Tuning a minibinder against a flavodoxin domain

The starting design is a 78-residue minibinder with three helices, set against a flavodoxin domain-containing protein from unclassified Eubacteriales. All structures and binding effects here are computed, and none has been measured.

Target: MKTAIIYASKHGSVKRCVDLLKERMLGQVDSINIHEHPNPDIREYDYLIIGGSIYHNKIQKEIATFCITNSEILITKTLGLFISSALMDINEFKNNFPTKLINICKAKENLGYELYIHDFSILEKIMLNFVPEEYLNNYGIKINKVEKLIYDMGINNI

Starting binder: MSKRLSREQREAAKELLEEYKEENPDIDEEDEEMIDFMQKFMRTIDNSDSDKIEKYAFLEMLQLLAERQDRKYDKKNK

The predicted pose of the binder on its target:
Amino acid sequence: MKTAIIYASKHGSVKRCVDLLKERMLGQVDSINIHEHPNPDIREYDYLIIGGSIYHNKIQKEIATFCITNSEILITKTLGLFISSALMDINEFKNNFPTKLINICKAKENLGYELYIHDFSILEKIMLNFVPEEYLNNYGIKINKVEKLIYDMGINNI
Amino acid sequence: MSKRLSREQREAAKELLEEYKEENPDIDEEDEEMIDFMQKFMRTIDNSDSDKIEKYAFLEMLQLLAERQDRKYDKKNK
Repeated sequence: MKTAIIYASKHGSVKRCVDLLKERMLGQVDSINIHEHPNPDIREYDYLIIGGSIYHNKIQKEIATFCITNSEILITKTLGLFISSALMDINEFKNNFPTKLINICKAKENLGYELYIHDFSILEKIMLNFVPEEYLNNYGIKINKVEKLIYDMGINNI
Repeated sequence: MSKRLSREQREAAKELLEEYKEENPDIDEEDEEMIDFMQKFMRTIDNSDSDKIEKYAFLEMLQLLAERQDRKYDKKNK
């Protein structure tokens, strides 16, 4: 059983989601950054996990394009989808992935997102003062969602 | 939080933002966009009587912070 994780990372949070997924899966798992390999051969994989960050309620364009371009082969695979987003209570999968992929996928999860507050500018720290602490306390990558995704995919885990 | 920002907190926030703009007259385009977002955010909170609308506004603010963070790291990691 071969698994590929398809992502488009320019930063740490999506990459950390991918690393957390890989750490928890048994078997052969390849992670493919489509910024570096925009046209990967996915024919050899049995399981595909595809995900990225949400900007302005839209997933990264590279991921959206990959899903559209490869939709006919993707519907033949065991498919999982993820997003990395601060909008934890809003599930926007139907707005971010082709409907045919959502209909056949075995798993879809918002894995959350990390903020590195120590790197924030003065303006960004001022903005944080307007955010109730309960939203900050519930922020971060959700390990239970990572594990749920793997479980729903039927992938053997560590 | 289970509670909305109070009127006093919102007014204090507006004053902080005004002071920042006065102290930083040469802000870049990204900071201008963030300031515009914060002003729109405060109008949304002032005009809303819906807990769902306010919750969504806070989550969008967190998402904007995340997007700005992503852009900073992309510049560093080229």

The binder's first two helices gather around a greasy stretch of the target made of L123, I126, M127 and F130. Its third helix makes the most extensive contact, running from target Y135 and L87 toward Y55 and the Y113 to Y116 segment. Near that helix's end, binder R68 and K72 form salt bridges with target E124.

Each trial makes one mutation in the working design, the best so far, and is judged against it. Mutations are always in the binder, and the target's residues are labelled as such.

1. Q69L is predicted to destabilize the complex greatly. In the third helix, Q69 hydrogen-bonds to the backbone of target E114 and Y116 while resting against L115 and Y116. Leucine touches target Y116, D119 and F120 but cannot form those bonds. The likely cost is leaving polar backbone groups covered without a partner, so the glutamine stays.

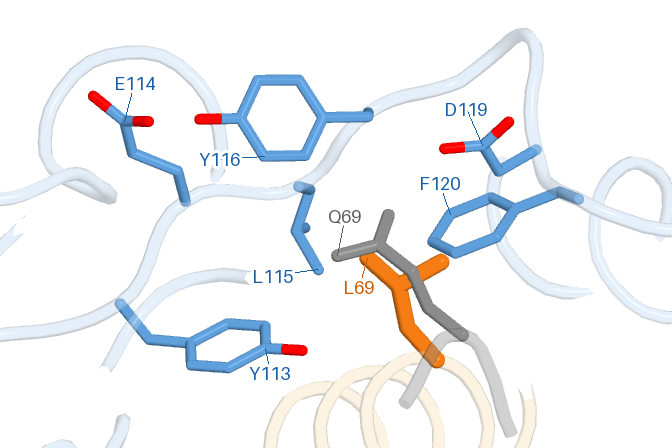
Q69L, with the old side chain gray, the new one orange, and target residues including E114, Y116 and F120 blue. Only one of the repeated predictions is pictured each time, with dashes for its possible hydrogen bonds; the text follows the consensus of the predictions, so the two can differ.

2. Adding K72L should make binding no different. K72, just past the third helix, has a salt bridge to target E124 and a hydrogen bond to the D119 backbone, while leucine only grazes E124. These links seem dispensable, perhaps because binder R68 also pairs with E124. With nothing gained, the mutation is dropped.

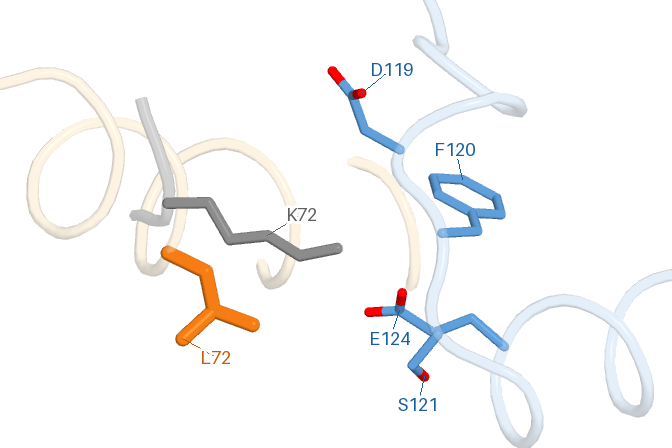
K72L beside target D119, F120, S121 and E124.

3. With M1H, predicted binding is flat. The binder's first residue only brushes target E134, and histidine finds no lasting partner. There is little to gain or lose at this loose end in the current pose, and M1 remains.

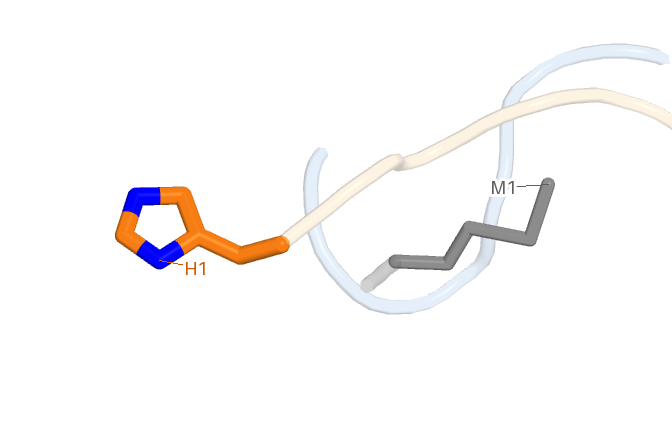
M1H, with the old binder laid onto the new pose and no target residue close enough to draw.

4. Introducing A13F keeps the predicted affinity about where it is. Alanine and phenylalanine both meet target F130 from the first helix. The ring comes with some reshuffling: binder M38 trades target F130 for L123, and binder Y20 loses target I122 and I126. Extra bulk brings no net benefit, and it is not kept.

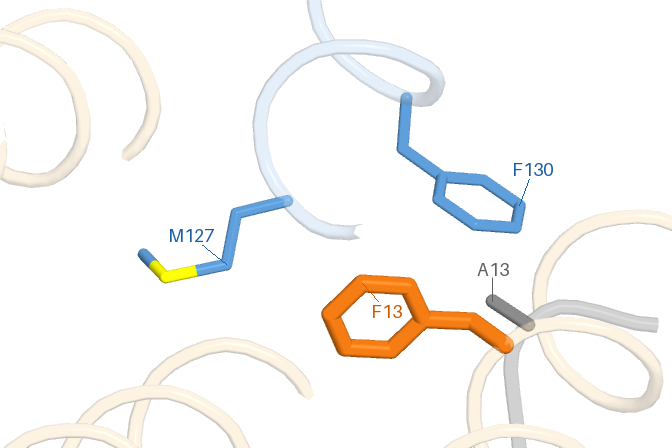
A13F next to target M127 and F130.

5. F58R leaves the modelled complex about as stable as before. F58, early in the third helix, lies against target P132 and Y135. Arginine keeps P132, gives up Y135 and reaches target F130, hydrogen-bonding to its backbone. The aromatic ring therefore looks replaceable, but this exchange comes out even and is set aside.

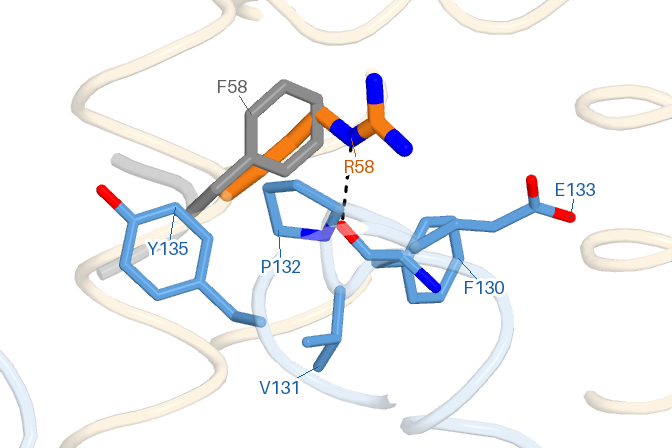
F58R among target F130, V131, P132 and Y135.

6. Adding D31P should make binding weaker. D31, in the second helix, leans on target L123, whereas proline has no steady contact. Binder I35 also loses L123, and binder Y20 loses target I122 and I126. Proline lacks a backbone NH and restricts the chain, so it may shift the helix and loosen this whole corner. D31 stays.

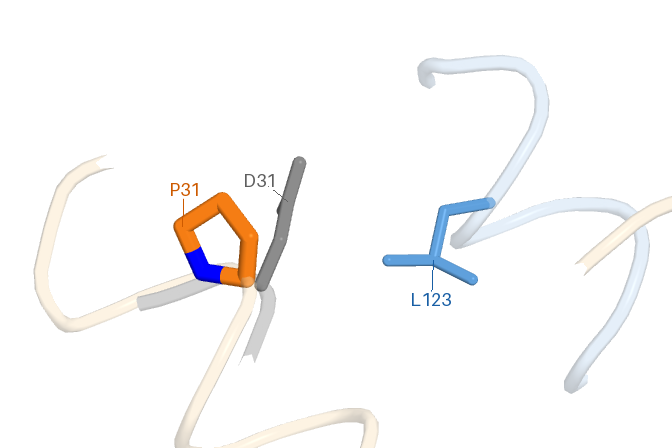
D31P near target L123.

7. With A13Q, computed binding holds level. Glutamine keeps alanine's contact with target F130 and also reaches N129, forming a hydrogen bond. A bond this close to the interface's edge may do little more than replace one to water. The working design is still the starting one.

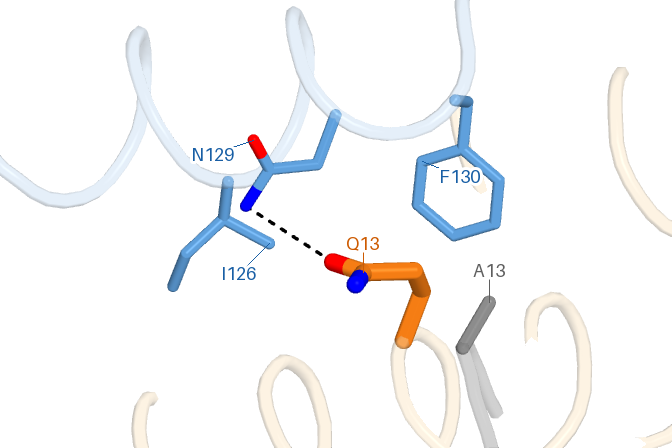
A13Q with target I126, N129 and F130.

8. Introducing F58N raises the predicted affinity. Asparagine touches target P132 and Y135, as phenylalanine does, so the difference shows up elsewhere. Binder L5 gains target P132, A13 gains target N129 and L17 gains target F130, although binder D70 loses its hydrogen bond to target Y55. A smaller side chain may let the first helix settle closer, which the long arginine would not. F58N joins the working design.

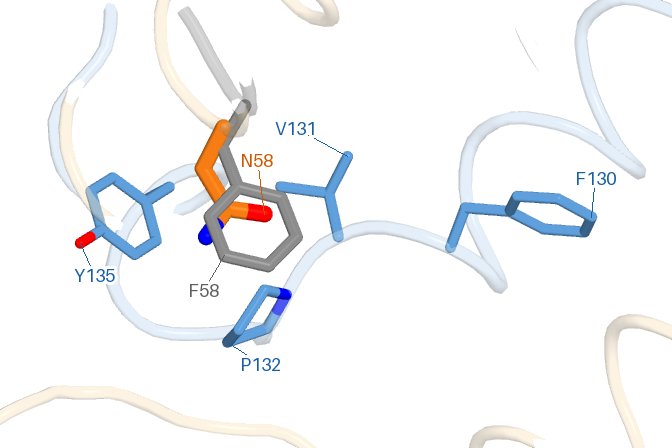
F58N facing target F130, V131, P132 and Y135.

9. A13F, now alongside N58, is predicted to destabilize the complex. Alanine here touches target N129 and F130, while phenylalanine touches I126 and F130. The new contacts from binder L5 and L17 disappear, and gains at the binder's far end do not compensate. A ring that was tolerated earlier probably props open the closer fit, so A13 is retained.

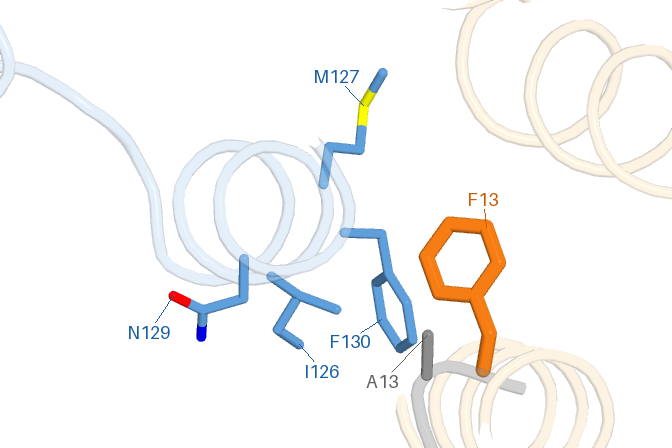
A13F amid target I126, M127, N129 and F130.

10. Adding N77T should leave binding much the same. In the binder's tail, asparagine and threonine each just skim target K10. Exchanging small polar residues so far out changes little, and the mutation is not carried forward.

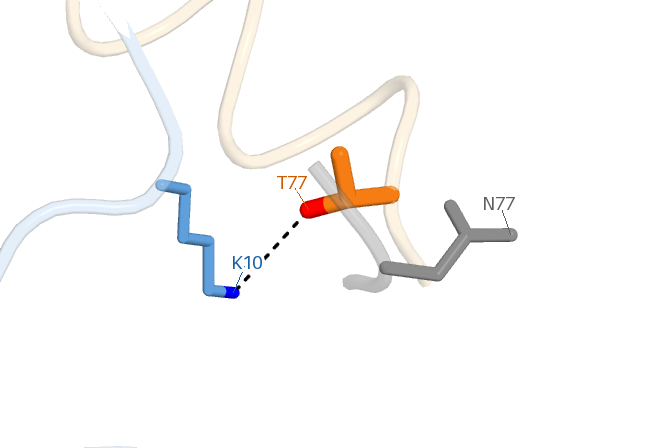
N77T near target K10.

11. With L65K, predicted binding goes down. L65 sits in the third helix against target F120, E124 and M127. Lysine keeps those neighbors, adds target L115 and forms a salt bridge with E124, but binder F37, K55 and N58 each lose contact elsewhere. Burying a charge in this largely hydrophobic spot probably costs more than the bridge returns. Leucine stays.

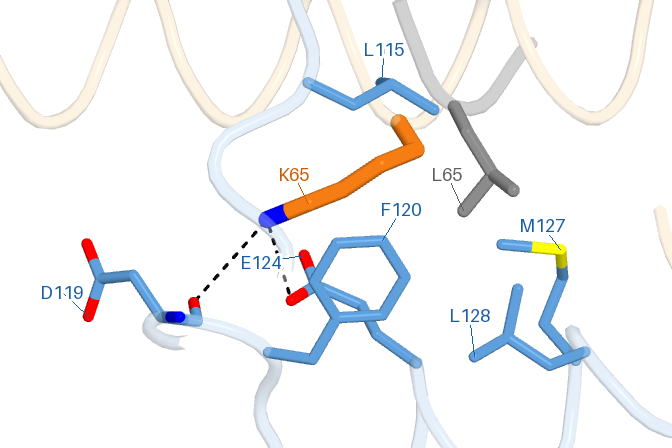
L65K surrounded by target L115, F120, E124 and M127.

12. Introducing E67H raises the computed affinity. E67, in the third helix, rests on target Y55 and hydrogen-bonds to the H56 backbone. Histidine bonds to target S53 instead and nestles against I54, Y55 and Q60. Binder F37 also picks up target H56, and binder Y56 gains target L87. A compact ring that can both pack and hydrogen-bond seems to suit this mixed surface better than a carboxylate. The working design becomes F58N+E67H.

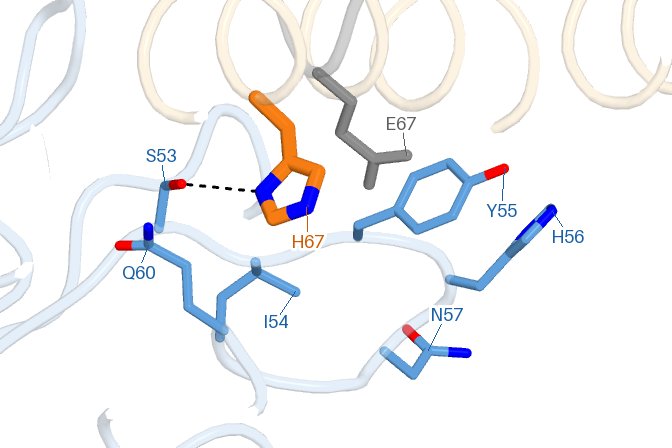
E67H beside target S53, I54, Y55, H56 and Q60.

13. Y20R destabilizes the modelled complex. From the first helix, Y20 covers target I122, L123 and I126, while arginine merely grazes S121. Binder L5, A13 and L17 lose contacts too, and new polar links to target D89 do not make up the difference. The hydrophobic patch apparently wants a broad ring over it, so Y20 is kept.

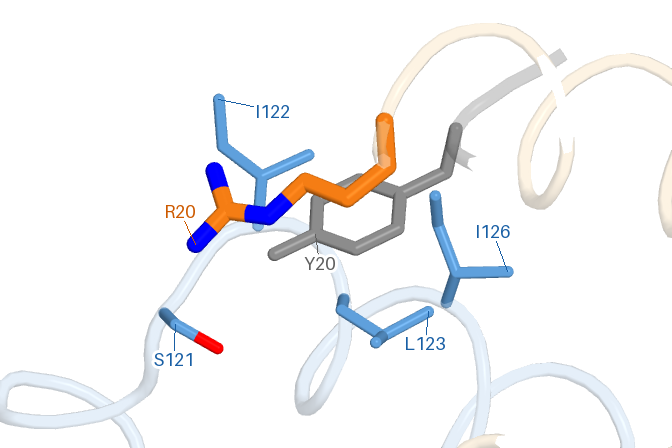
Y20R with target S121, I122, L123 and I126.

14. Adding L5F should weaken binding. L5, in the binder's opening loop, touches target F130 and P132. Phenylalanine swaps P132 for N129, while binder A13 loses target N129 and binder L17 loses target F130. As with the ring at position 13, added bulk may crowd the first helix away. L5 remains.

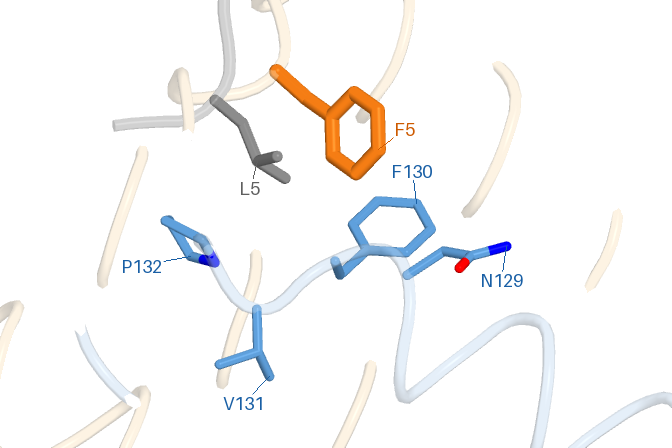
L5F against target N129, F130, V131 and P132.

15. With L59V, expected binding falls. L59, in the third helix, spans target L87 and Y135. The shorter valine touches A86 and L87 but no longer Y135, which binder K55 also loses. Leucine's reach probably matters, and valine's branching near the backbone is less comfortable in a helix. The mutation is dropped.

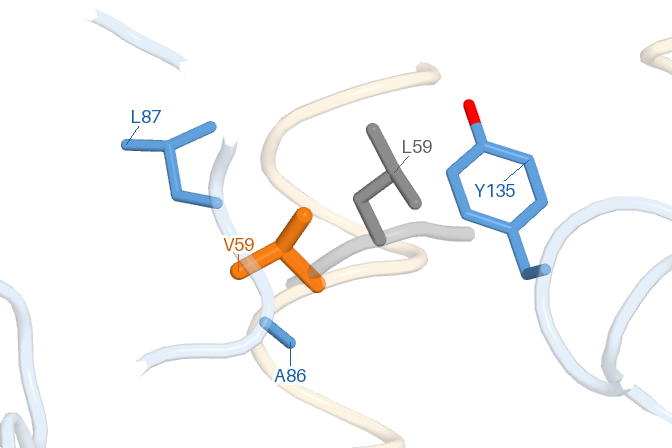
L59V among target A86, L87 and Y135.

16. Introducing A66L sharply lowers the predicted affinity. A66 faces target Y113 from the third helix, and leucine adds L115. Yet distant contacts vanish, including binder L5 with target P132 and binder F41 with target F130. There seems to be room for little more than a methyl group, with anything as big as leucine levering the binder out of position. Alanine stays.

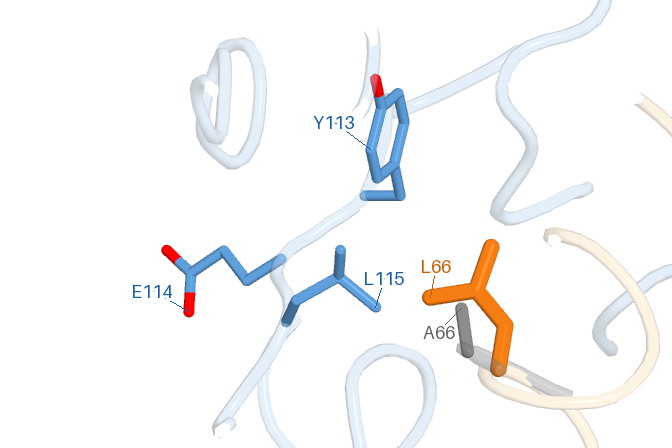
A66L next to target Y113, E114 and L115.

17. M1H, tried on F58N+E67H, is predicted to destabilize the complex. As before, methionine brushes target E134 and histidine has no stable contact. This time binder H67 loses target S53 and I54, and binder A66 loses target Y113. The local contacts do not explain such a distant effect. M1 is retained.

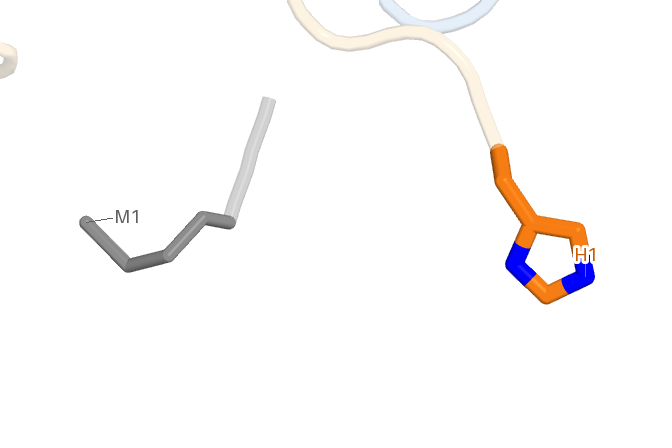
M1H, shown by laying the old binder onto the new pose, with no target residue near enough to appear.

18. Adding L65F should make binding weaker. Phenylalanine keeps leucine's contacts with target F120, E124 and M127 and extends to L128. However, binder L5, A13 and F37 lose target P132, N129 and H56 respectively. Together with the lysine result, this suggests a site that needs leucine's size as well as its hydrophobicity. L65 stays.

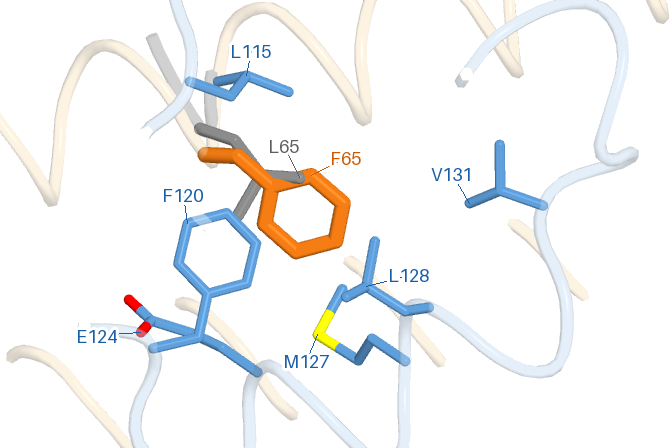
L65F surrounded by target F120, E124, M127 and L128.

The best design overall is F58N+E67H. It is predicted to bind far better than the start, and its modelled interface is a confident one.

Final binder: MSKRLSREQREAAKELLEEYKEENPDIDEEDEEMIDFMQKFMRTIDNSDSDKIEKYANLEMLQLLAHRQDRKYDKKNK

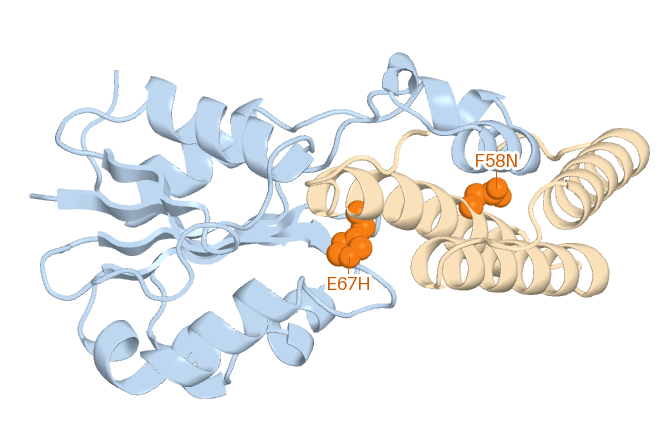
The final complex, target pale blue and binder pale orange, with the changed side chains N58 and H67 as orange spheres.

For this target, the predictions favor a close hydrophobic fit with a few well-placed polar groups. On the binder's third helix, they favor glutamine at 69 to bond with the target's E114 and Y116 backbone, a small residue at 66 facing target Y113, and leucine at 59 and 65. Histidine at 67 suits the target's S53 to Y55 segment, and the modest asparagine at 58 suits the spot by target Y135. Around the target's I122 to P132 stretch, they favor tyrosine at binder position 20, with leucine at 5 and alanine at 13 allowing a close approach. Binder M34, M38 and M61 cover target M127, and binder D70 bonds to target S9 and S53, but these positions are untested.

The predictions argue against extra bulk at binder positions 5, 65 and 66, and at 13 once N58 is present. They also disfavor positive charge at 20 or 65, proline at 31, a shorter side chain at 59 and, especially, losing the hydrogen bonds at 69. The changes tried at 1, 72 and 77 offer no gain. A new contact is worth having only if the rest of the binder stays seated.